The target was a DUF4936 domain-containing protein from Polynucleobacter.

Target sequence: MNLYVYYKFLVDELPGVSSVVQRVQEQLAKEFPGLEFDLLKRPNKDDAGRETWMEIYILSDAVLPQFRLRLDQLALEEGLPHPRLNELFVPIDS

Starting nanobody, numbered sequentially along the chain: EVQLVESGGGLVQPGGSLRLSCAASGFTEDDLFMSWVRQAPGKGLEWVATILLDAGLADYVDSVKGRFTISRDNAKKSLYLQMNSLRAEDTAVYYCAKPDLRSEEFDSRGQGTLVTVSS

A model of the two together, with the target as the first chain:
Amino acid sequence: MNLYVYYKFLVDELPGVSSVVQRVQEQLAKEFPGLEFDLLKRPNKDDAGRETWMEIYILSDAVLPQFRLRLDQLALEEGLPHPRLNELFVPIDS
Amino acid sequence: EVQLVESGGGLVQPGGSLRLSCAASGFTEDDLFMSWVRQAPGKGLEWVATILLDAGLADYVDSVKGRFTISRDNAKKSLYLQMNSLRAEDTAVYYCAKPDLRSEEFDSRGQGTLVTVSS
Repeated sequence: MNLYVYYKFLVDELPGVSSVVQRVQEQLAKEFPGLEFDLLKRPNKDDAGRETWMEIYILSDAVLPQFRLRLDQLALEEGLPHPRLNELFVPIDS
Repeated sequence: EVQLVESGGGLVQPGGSLRLSCAASGFTEDDLFMSWVRQAPGKGLEWVATILLDAGLADYVDSVKGRFTISRDNAKKSLYLQMNSLRAEDTAVYYCAKPDLRSEEFDSRGQGTLVTVSS
């Protein structure tokens, strides 16, 4: 199960978000054995000057409900940009 | 060790409501989640709902969204499942459980409580 979480924000107004996301991702990796994760962005800002970032999570669907609730809690507590949009994908050969 | 006792099951007509309770003991502050799972006759366990205990955030299997509500009372250490607009396909033994994130199984669950939705 692949979970994609993305959001747009003005990076200059919220410096240090990458460090916050890294800390959140490292905490989740401790709590959910076998979690794979990444953080990416689009190469270009939008017309409003915002960057678009994407968090990537790969984990078993058996723990997906627990993972989504925990991620939402940590994102709220750490003040990550909102809204956070979610999309779920499976590998084509699953 | 966590100990769980479910109650509140019974016979109800389609469209009716029931509220299940789970008396829980043996929780530590490291226990983050509680879940309801169910087993229909002749079928395996199906996950129904999960709550993140400290935040009260919850998620549900699609077939029960909008009809079921998981909640808890921290003072009474109780977990609840409010079931509304019940359908025949909701007939099952319902268990409260503590999920195990390492094994990806429900670490412990009680004896269950039977819900029968029938005319």

All structures and binding effects were computed from modeled interfaces rather than measured.

## Design 1

CDR3 received P to E at position 99 and L to T at position 101. Both original residues contacted target Q66, and the leucine also met F32 and V63. The pair appeared highly detrimental to predicted binding. No reliable pose emerged, possibly because polar groups had replaced nonpolar packing surfaces.

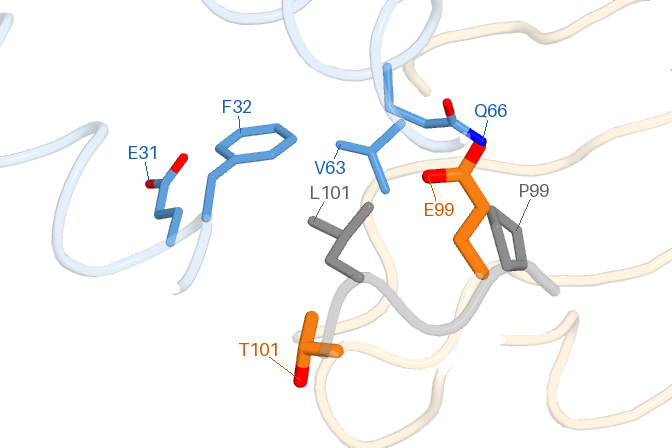
Substitutions to E99 and T101 overlaid on the earlier pose, with old side chains gray, new ones orange, and target E31, F32, V63 and Q66 blue. Each close-up shows one of several predicted models, with close polar atoms joined by dashes; the text counts only contacts that most of the models share.

## Design 2

CDR1 received M to L at position 34, which lacked persistent target contact, and S to N at position 35, which grazed target Q66. The predicted effect on affinity was beneficial, and this became the baseline. Binder N35 and T50 both gained hydrogen bonds to that glutamine, a plausible explanation, although L34 could have contributed indirectly.

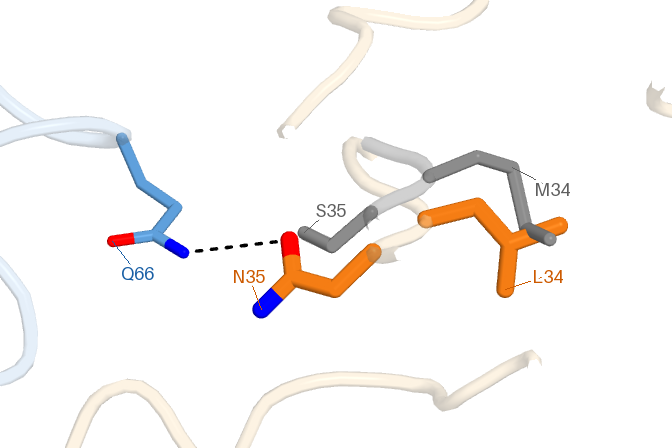
Substitutions to L34 and N35, with target Q66.

## Design 3

In CDR2, A to K at position 58 accompanied D to W at position 59. The alanine had brushed target L69, and the aspartate had packed against it. When these were modeled, the complex was strongly destabilized. The binder could not be placed confidently, leaving added bulk and altered charge as possible causes.

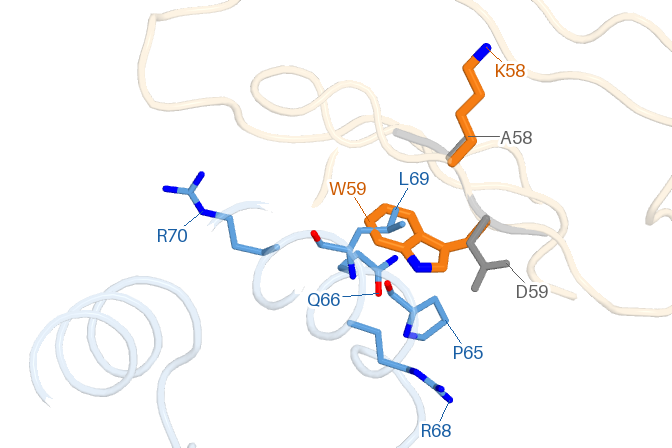
Substitutions to K58 and W59 on the earlier pose, with target P65, R68 and L69.

## Design 4

CDR3 received R to A at position 102 and E to G at position 104. The arginine lay against target P33, while the glutamate had no stable contact in the baseline. The change seemed to help predicted binding greatly and was carried forward. Binder A102 still met target P33, and G104 skimmed target A62 and V63. These contacts did not explain so large a gain.

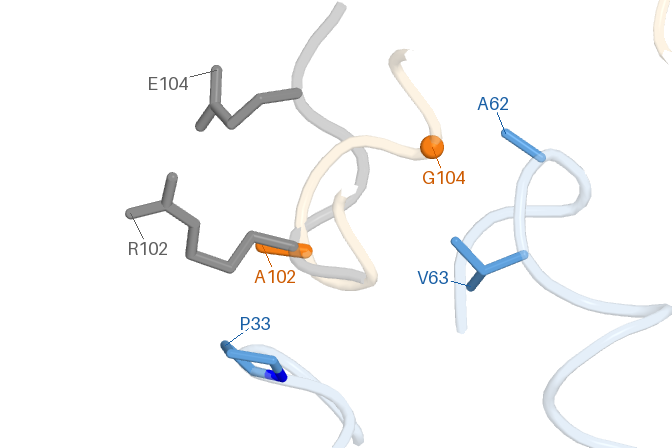
Substitutions to A102 and G104 near target P33, A62 and V63, with the old binder overlaid on the new pose.

## Design 5

CDR1 received L to R at position 32 and F to H at position 33. The leucine had contacted target E31 and R70, and the phenylalanine target F32, Q66 and L69. This variant was predicted to bind far worse. Binder R32 formed a salt bridge with target E31 but approached the like-charged R70. Binder H33 hydrogen-bonded to the backbone of target Q66 but lost F32 and L69. Repulsion and lost hydrophobic packing may have outweighed the new bonds.

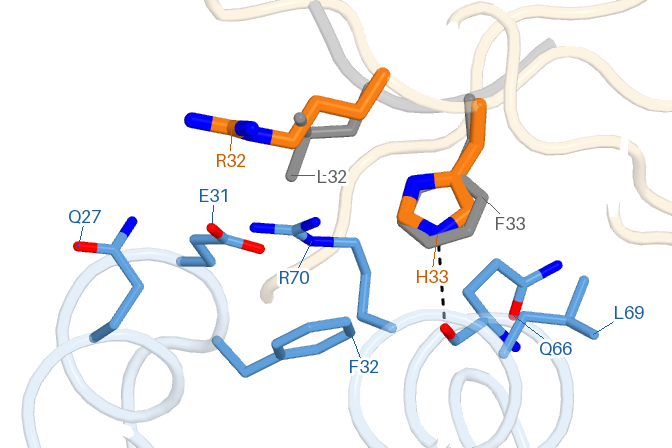
Substitutions to R32 and H33, with target E31, F32, Q66 and R70.

## Design 6

N to S at position 35 was combined with L to I at position 101. The asparagine only grazed target Q66 in this baseline, whereas the leucine rested on target F32 and Q66. The substitutions yielded a much looser predicted binder. Both positions kept their partners, but binder L32, T50 and L52 lost contacts while P99 gained packing. Isoleucine, which branches nearer the backbone, may have shifted the fit, though its effect was not isolated.

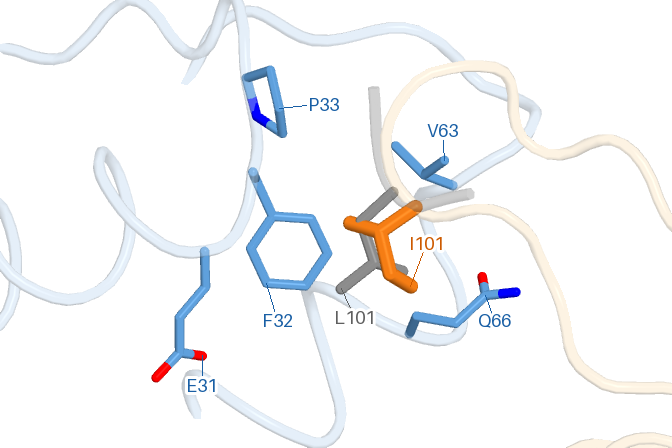
Substitution to I101, with target F32, V63 and Q66.

## Design 7

F to H at position 33 accompanied S to F at position 103 in CDR3. The original ring met target F32, Q66 and L69, and the serine brushed target A62. The pair appeared very harmful to predicted binding. No dependable pose resulted, but the loss echoed design 5, which also carried the more polar H33.

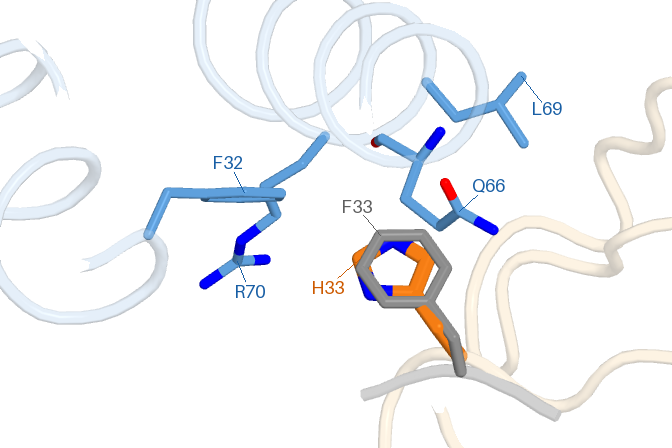
Substitution to H33 on the earlier pose, with target F32, Q66 and L69.

## Design 8

T to H at position 50 in CDR2 was paired with L to K at position 101. Both original residues contacted target Q66, and the leucine also reached F32. The expected effect on affinity was severely detrimental. Placement was uncertain; histidine may have crowded the glutamine, or lysine may have brought charge into a nonpolar contact.

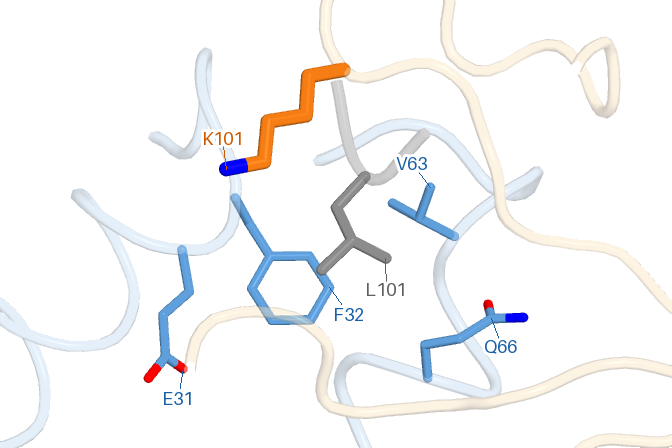
Substitution to K101 on the earlier pose, with target E31, F32 and Q66.

## Design 9

CDR1 received F to G at position 33, which contacted target F32, Q66 and L69, and N to R at position 35, which skimmed target Q66. Once modeled, the complex was greatly destabilized. No convincing pose was found, plausibly because glycine offered no packing side chain or arginine lacked room.

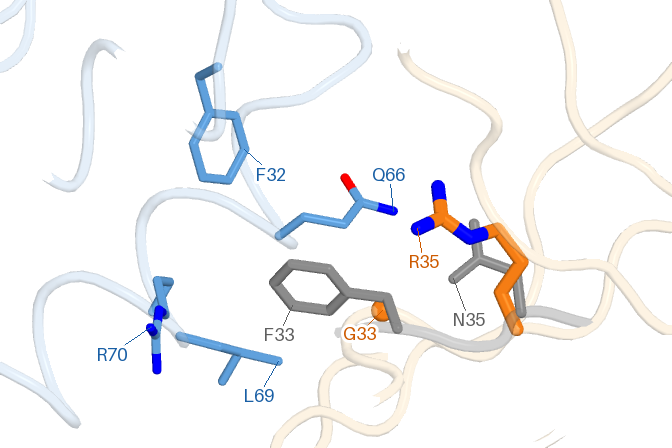
Substitutions to G33 and R35 on the earlier pose, with target F32, Q66 and L69.

## Design 10

CDR2 received A to H at position 55 and L to T at position 57. The alanine lay against target Q73, and the leucine lightly touched target L69 and Q73. The change seemed to do little to predicted binding and was not retained. Binder H55 hydrogen-bonded to target Q73 and E77, while T57 grazed target L69. The new bonds may merely have replaced bonds to water.

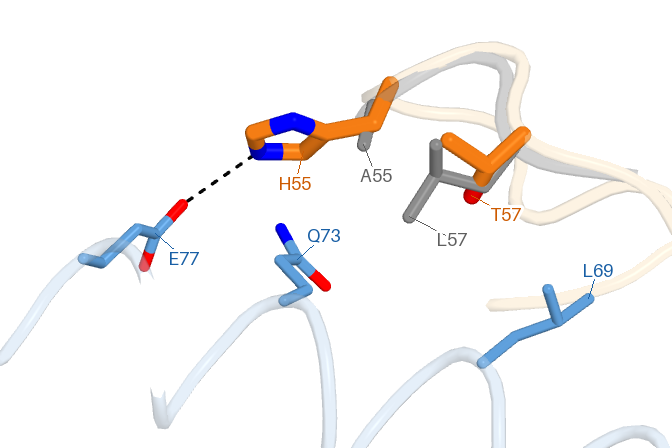
Substitutions to H55 and T57, with target L69, Q73 and E77.

## Design 11

N to S at position 35 accompanied F to Y at position 106 in CDR3. The asparagine brushed target Q66, and the phenylalanine had no consistent contact. This variant was predicted to bind better and became the baseline. Binder Y106 hydrogen-bonded to target Q66, against which binder P99 now packed, while S35 remained marginal. The added hydroxyl was a likely contributor, although neither substitution was tested alone.

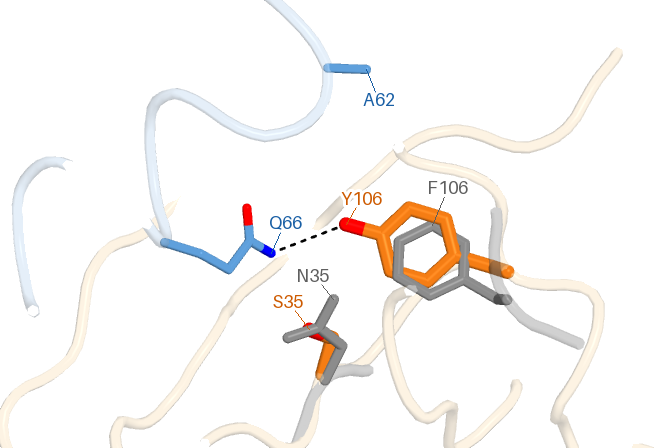
Substitutions to S35 and Y106, with target A62 and Q66.

## Design 12

CDR3 received L to G at position 101, which contacted target F32 and Q66, and A to R at position 102, which contacted target P33. Together they yielded a far looser binder in the prediction. Both new residues made only glancing contacts, and binder T50 lost its hydrogen bond to target Q66. Removing the leucine probably cost the loop an anchor, though arginine may also have hurt.

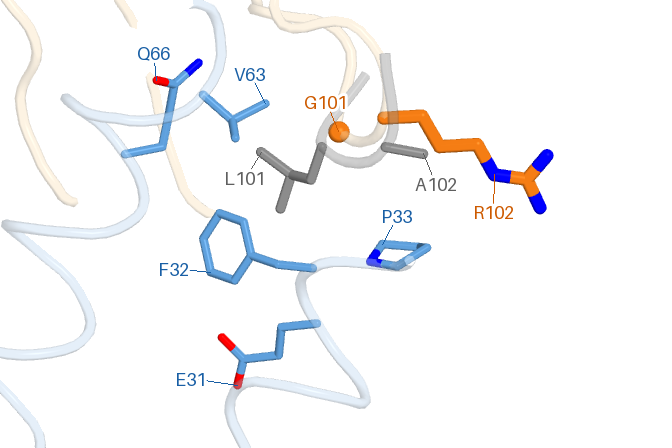
Substitutions to G101 and R102, with target F32, P33, V63 and Q66.

## Design 13

F to L at position 33 was combined with D to T at position 54 in CDR2. The ring met target F32, Q66 and L69, and the aspartate hydrogen-bonded to target Q73. The pair appeared strongly detrimental to computed binding. Binder T54 preserved that bond, but L33 no longer reached target F32, and some neighboring contacts lapsed. This suggested that a smaller hydrophobic group could not replace the ring.

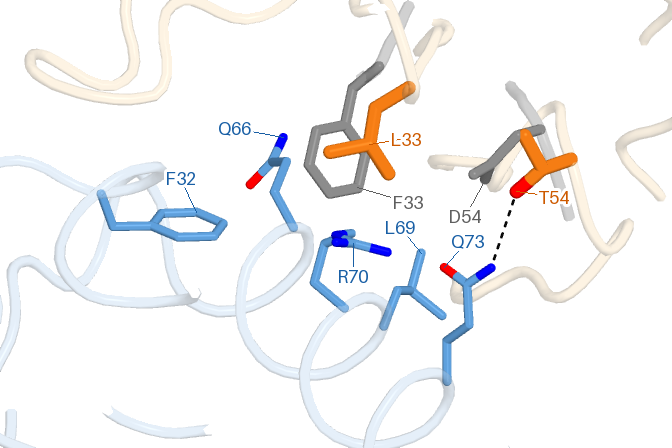
Substitutions to L33 and T54, with target F32, Q66, L69 and Q73.

## Design 14

L to N at position 32 accompanied L to W at position 101. The former leucine contacted target E31 and R70, and the latter target F32 and Q66. The predicted effect on affinity was very unfavorable. Without a trustworthy pose, lost packing with asparagine and crowding by tryptophan remained conjectures.

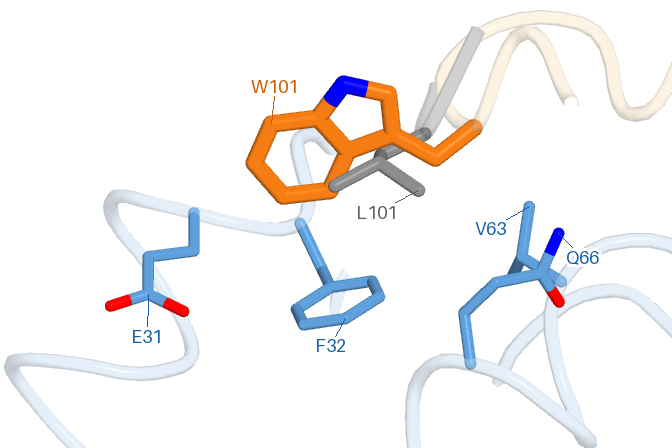
Substitution to W101 on the earlier pose, with target F32, V63 and Q66.

## Design 15

CDR2 received T to I at position 50 and A to W at position 58. The threonine packed against and hydrogen-bonded to target Q66, and the alanine grazed target L69. When the pair was modeled, the complex was markedly destabilized. Binder I50 contacted target P65, Q66 and L69 without the hydrogen bond, while W58 scarcely touched the target. Losing the hydroxyl may have cost more than the extra packing returned.

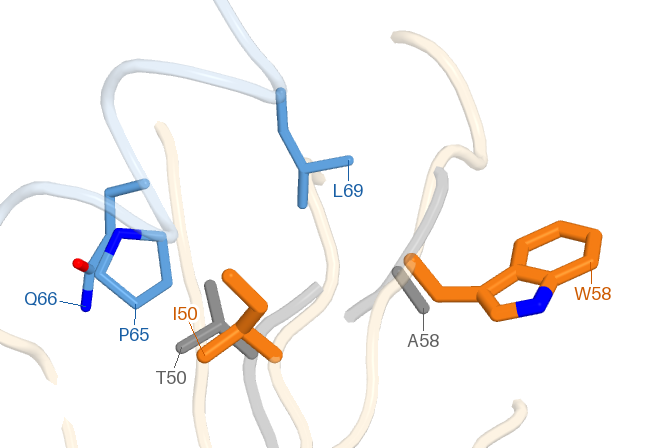
Substitutions to I50 and W58, with target P65, Q66 and L69.

## Design 16

L to D at position 32 was paired with A to N at position 102. The leucine lay against target E31 and R70, and the alanine against target P33. The change seemed to hurt predicted binding. Binder D32 formed a salt bridge with target R70 but lost E31, while binder N102 kept its contact. As in design 5, a charge between oppositely charged target residues may have suited only one of them.

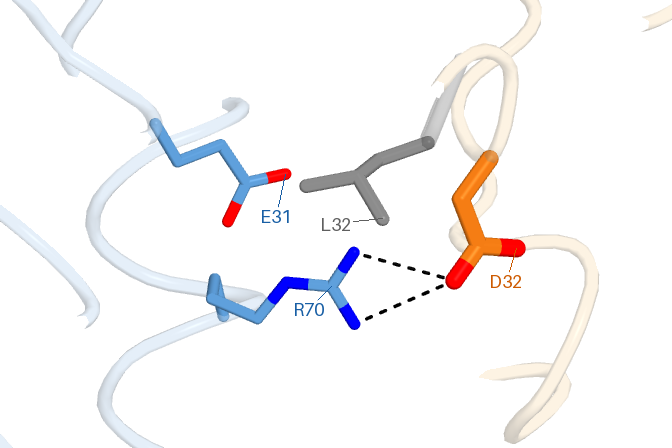
Substitution to D32, with target E31 and R70.

## Design 17

D to S at position 54 accompanied L to I at position 101. The aspartate hydrogen-bonded to target Q73, and the leucine met target F32 and Q66. This variant was expected to bind much worse. Those contacts survived, but binder L32 and F33 lost some packing and T50 lost its hydrogen bond. Together with design 6, this suggested that side-chain shape at position 101 influenced the wider interface.

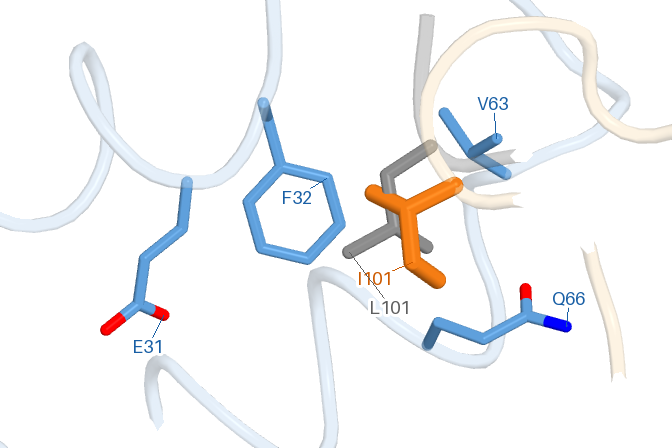
Substitution to I101, with target E31, F32, V63 and Q66.

## Design 18

D to F at position 59, which contacted target L69, was combined with P to H at position 99, which contacted target Q66. These yielded a far weaker predicted binder. No pose was well supported. Design 3 had also placed an aromatic residue at position 59, and design 1 had also removed the loop-stiffening proline, so either could have been responsible.

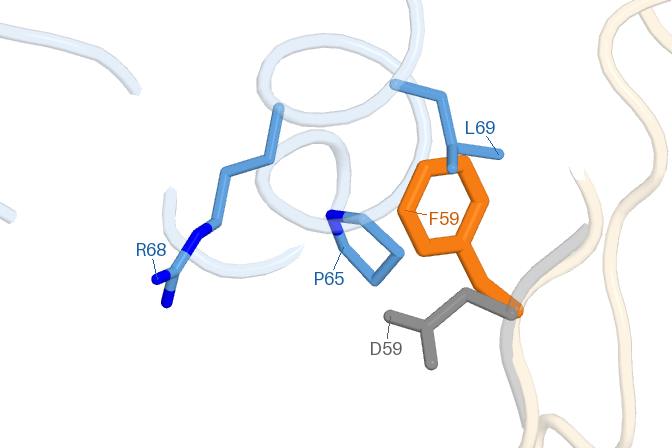
Substitution to F59 on the earlier pose, with target P65, R68 and L69.

## Design 19

T to S at position 50 accompanied L to F at position 101. The threonine hydrogen-bonded to target Q66, and the leucine rested on target F32 and Q66. The pair appeared highly detrimental to modeled binding. Binder S50 kept the bond and F101 additionally reached target V63, but binder F33 lost target F32 and binder P99 lost target Q66. The larger ring may have displaced its neighbors.

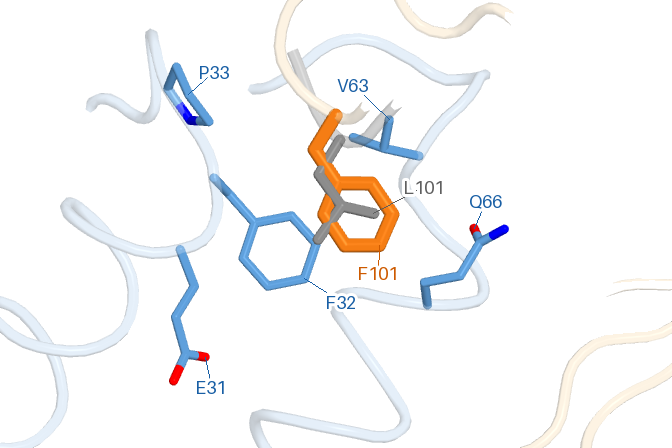
Substitution to F101, with target F32, V63 and Q66.

## Best design and target preferences

Design 11 ranked highest, with predicted binding far better than the start. It carried L34, A102, G104 and Y106, and position 35 had returned to serine.

Final sequence: EVQLVESGGGLVQPGGSLRLSCAASGFTEDDLFLSWVRQAPGKGLEWVATILLDAGLADYVDSVKGRFTISRDNAKKSLYLQMNSLRAEDTAVYYCAKPDLASGEYDSRGQGTLVTVSS

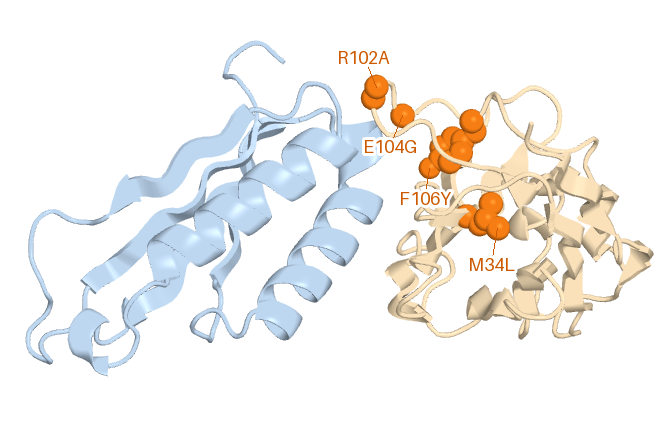
The final complex, with the target pale blue, the binder pale orange and side chains differing from the start as orange spheres.

The predictions favored a binder that surrounded Q66, on a target helix, while covering the target's loop residue F32. Binder F33 and L101 contacted both, and every design replacing either fared much worse, although always alongside another substitution. Position 33 seemed to need a nonpolar aromatic ring, and position 101 the particular size and shape of leucine. The hydroxyls of binder T50 and Y106 supplied hydrogen bonds to the glutamine, with P99 packed against it.

Around this core, the favored binder placed uncharged L32 against target E31 and R70, framework W47 against target P65, and L52 and D59 against target L69. Small residues at positions 102 and 104 were favored as a pair, while positions 55 and 57, near target Q73, tolerated polar replacements. The predictions disfavored designs with charge at position 32, larger side chains at position 50, aromatic bulk at position 59 or no proline at position 99, and new salt bridges did not rescue designs that gave up existing packing.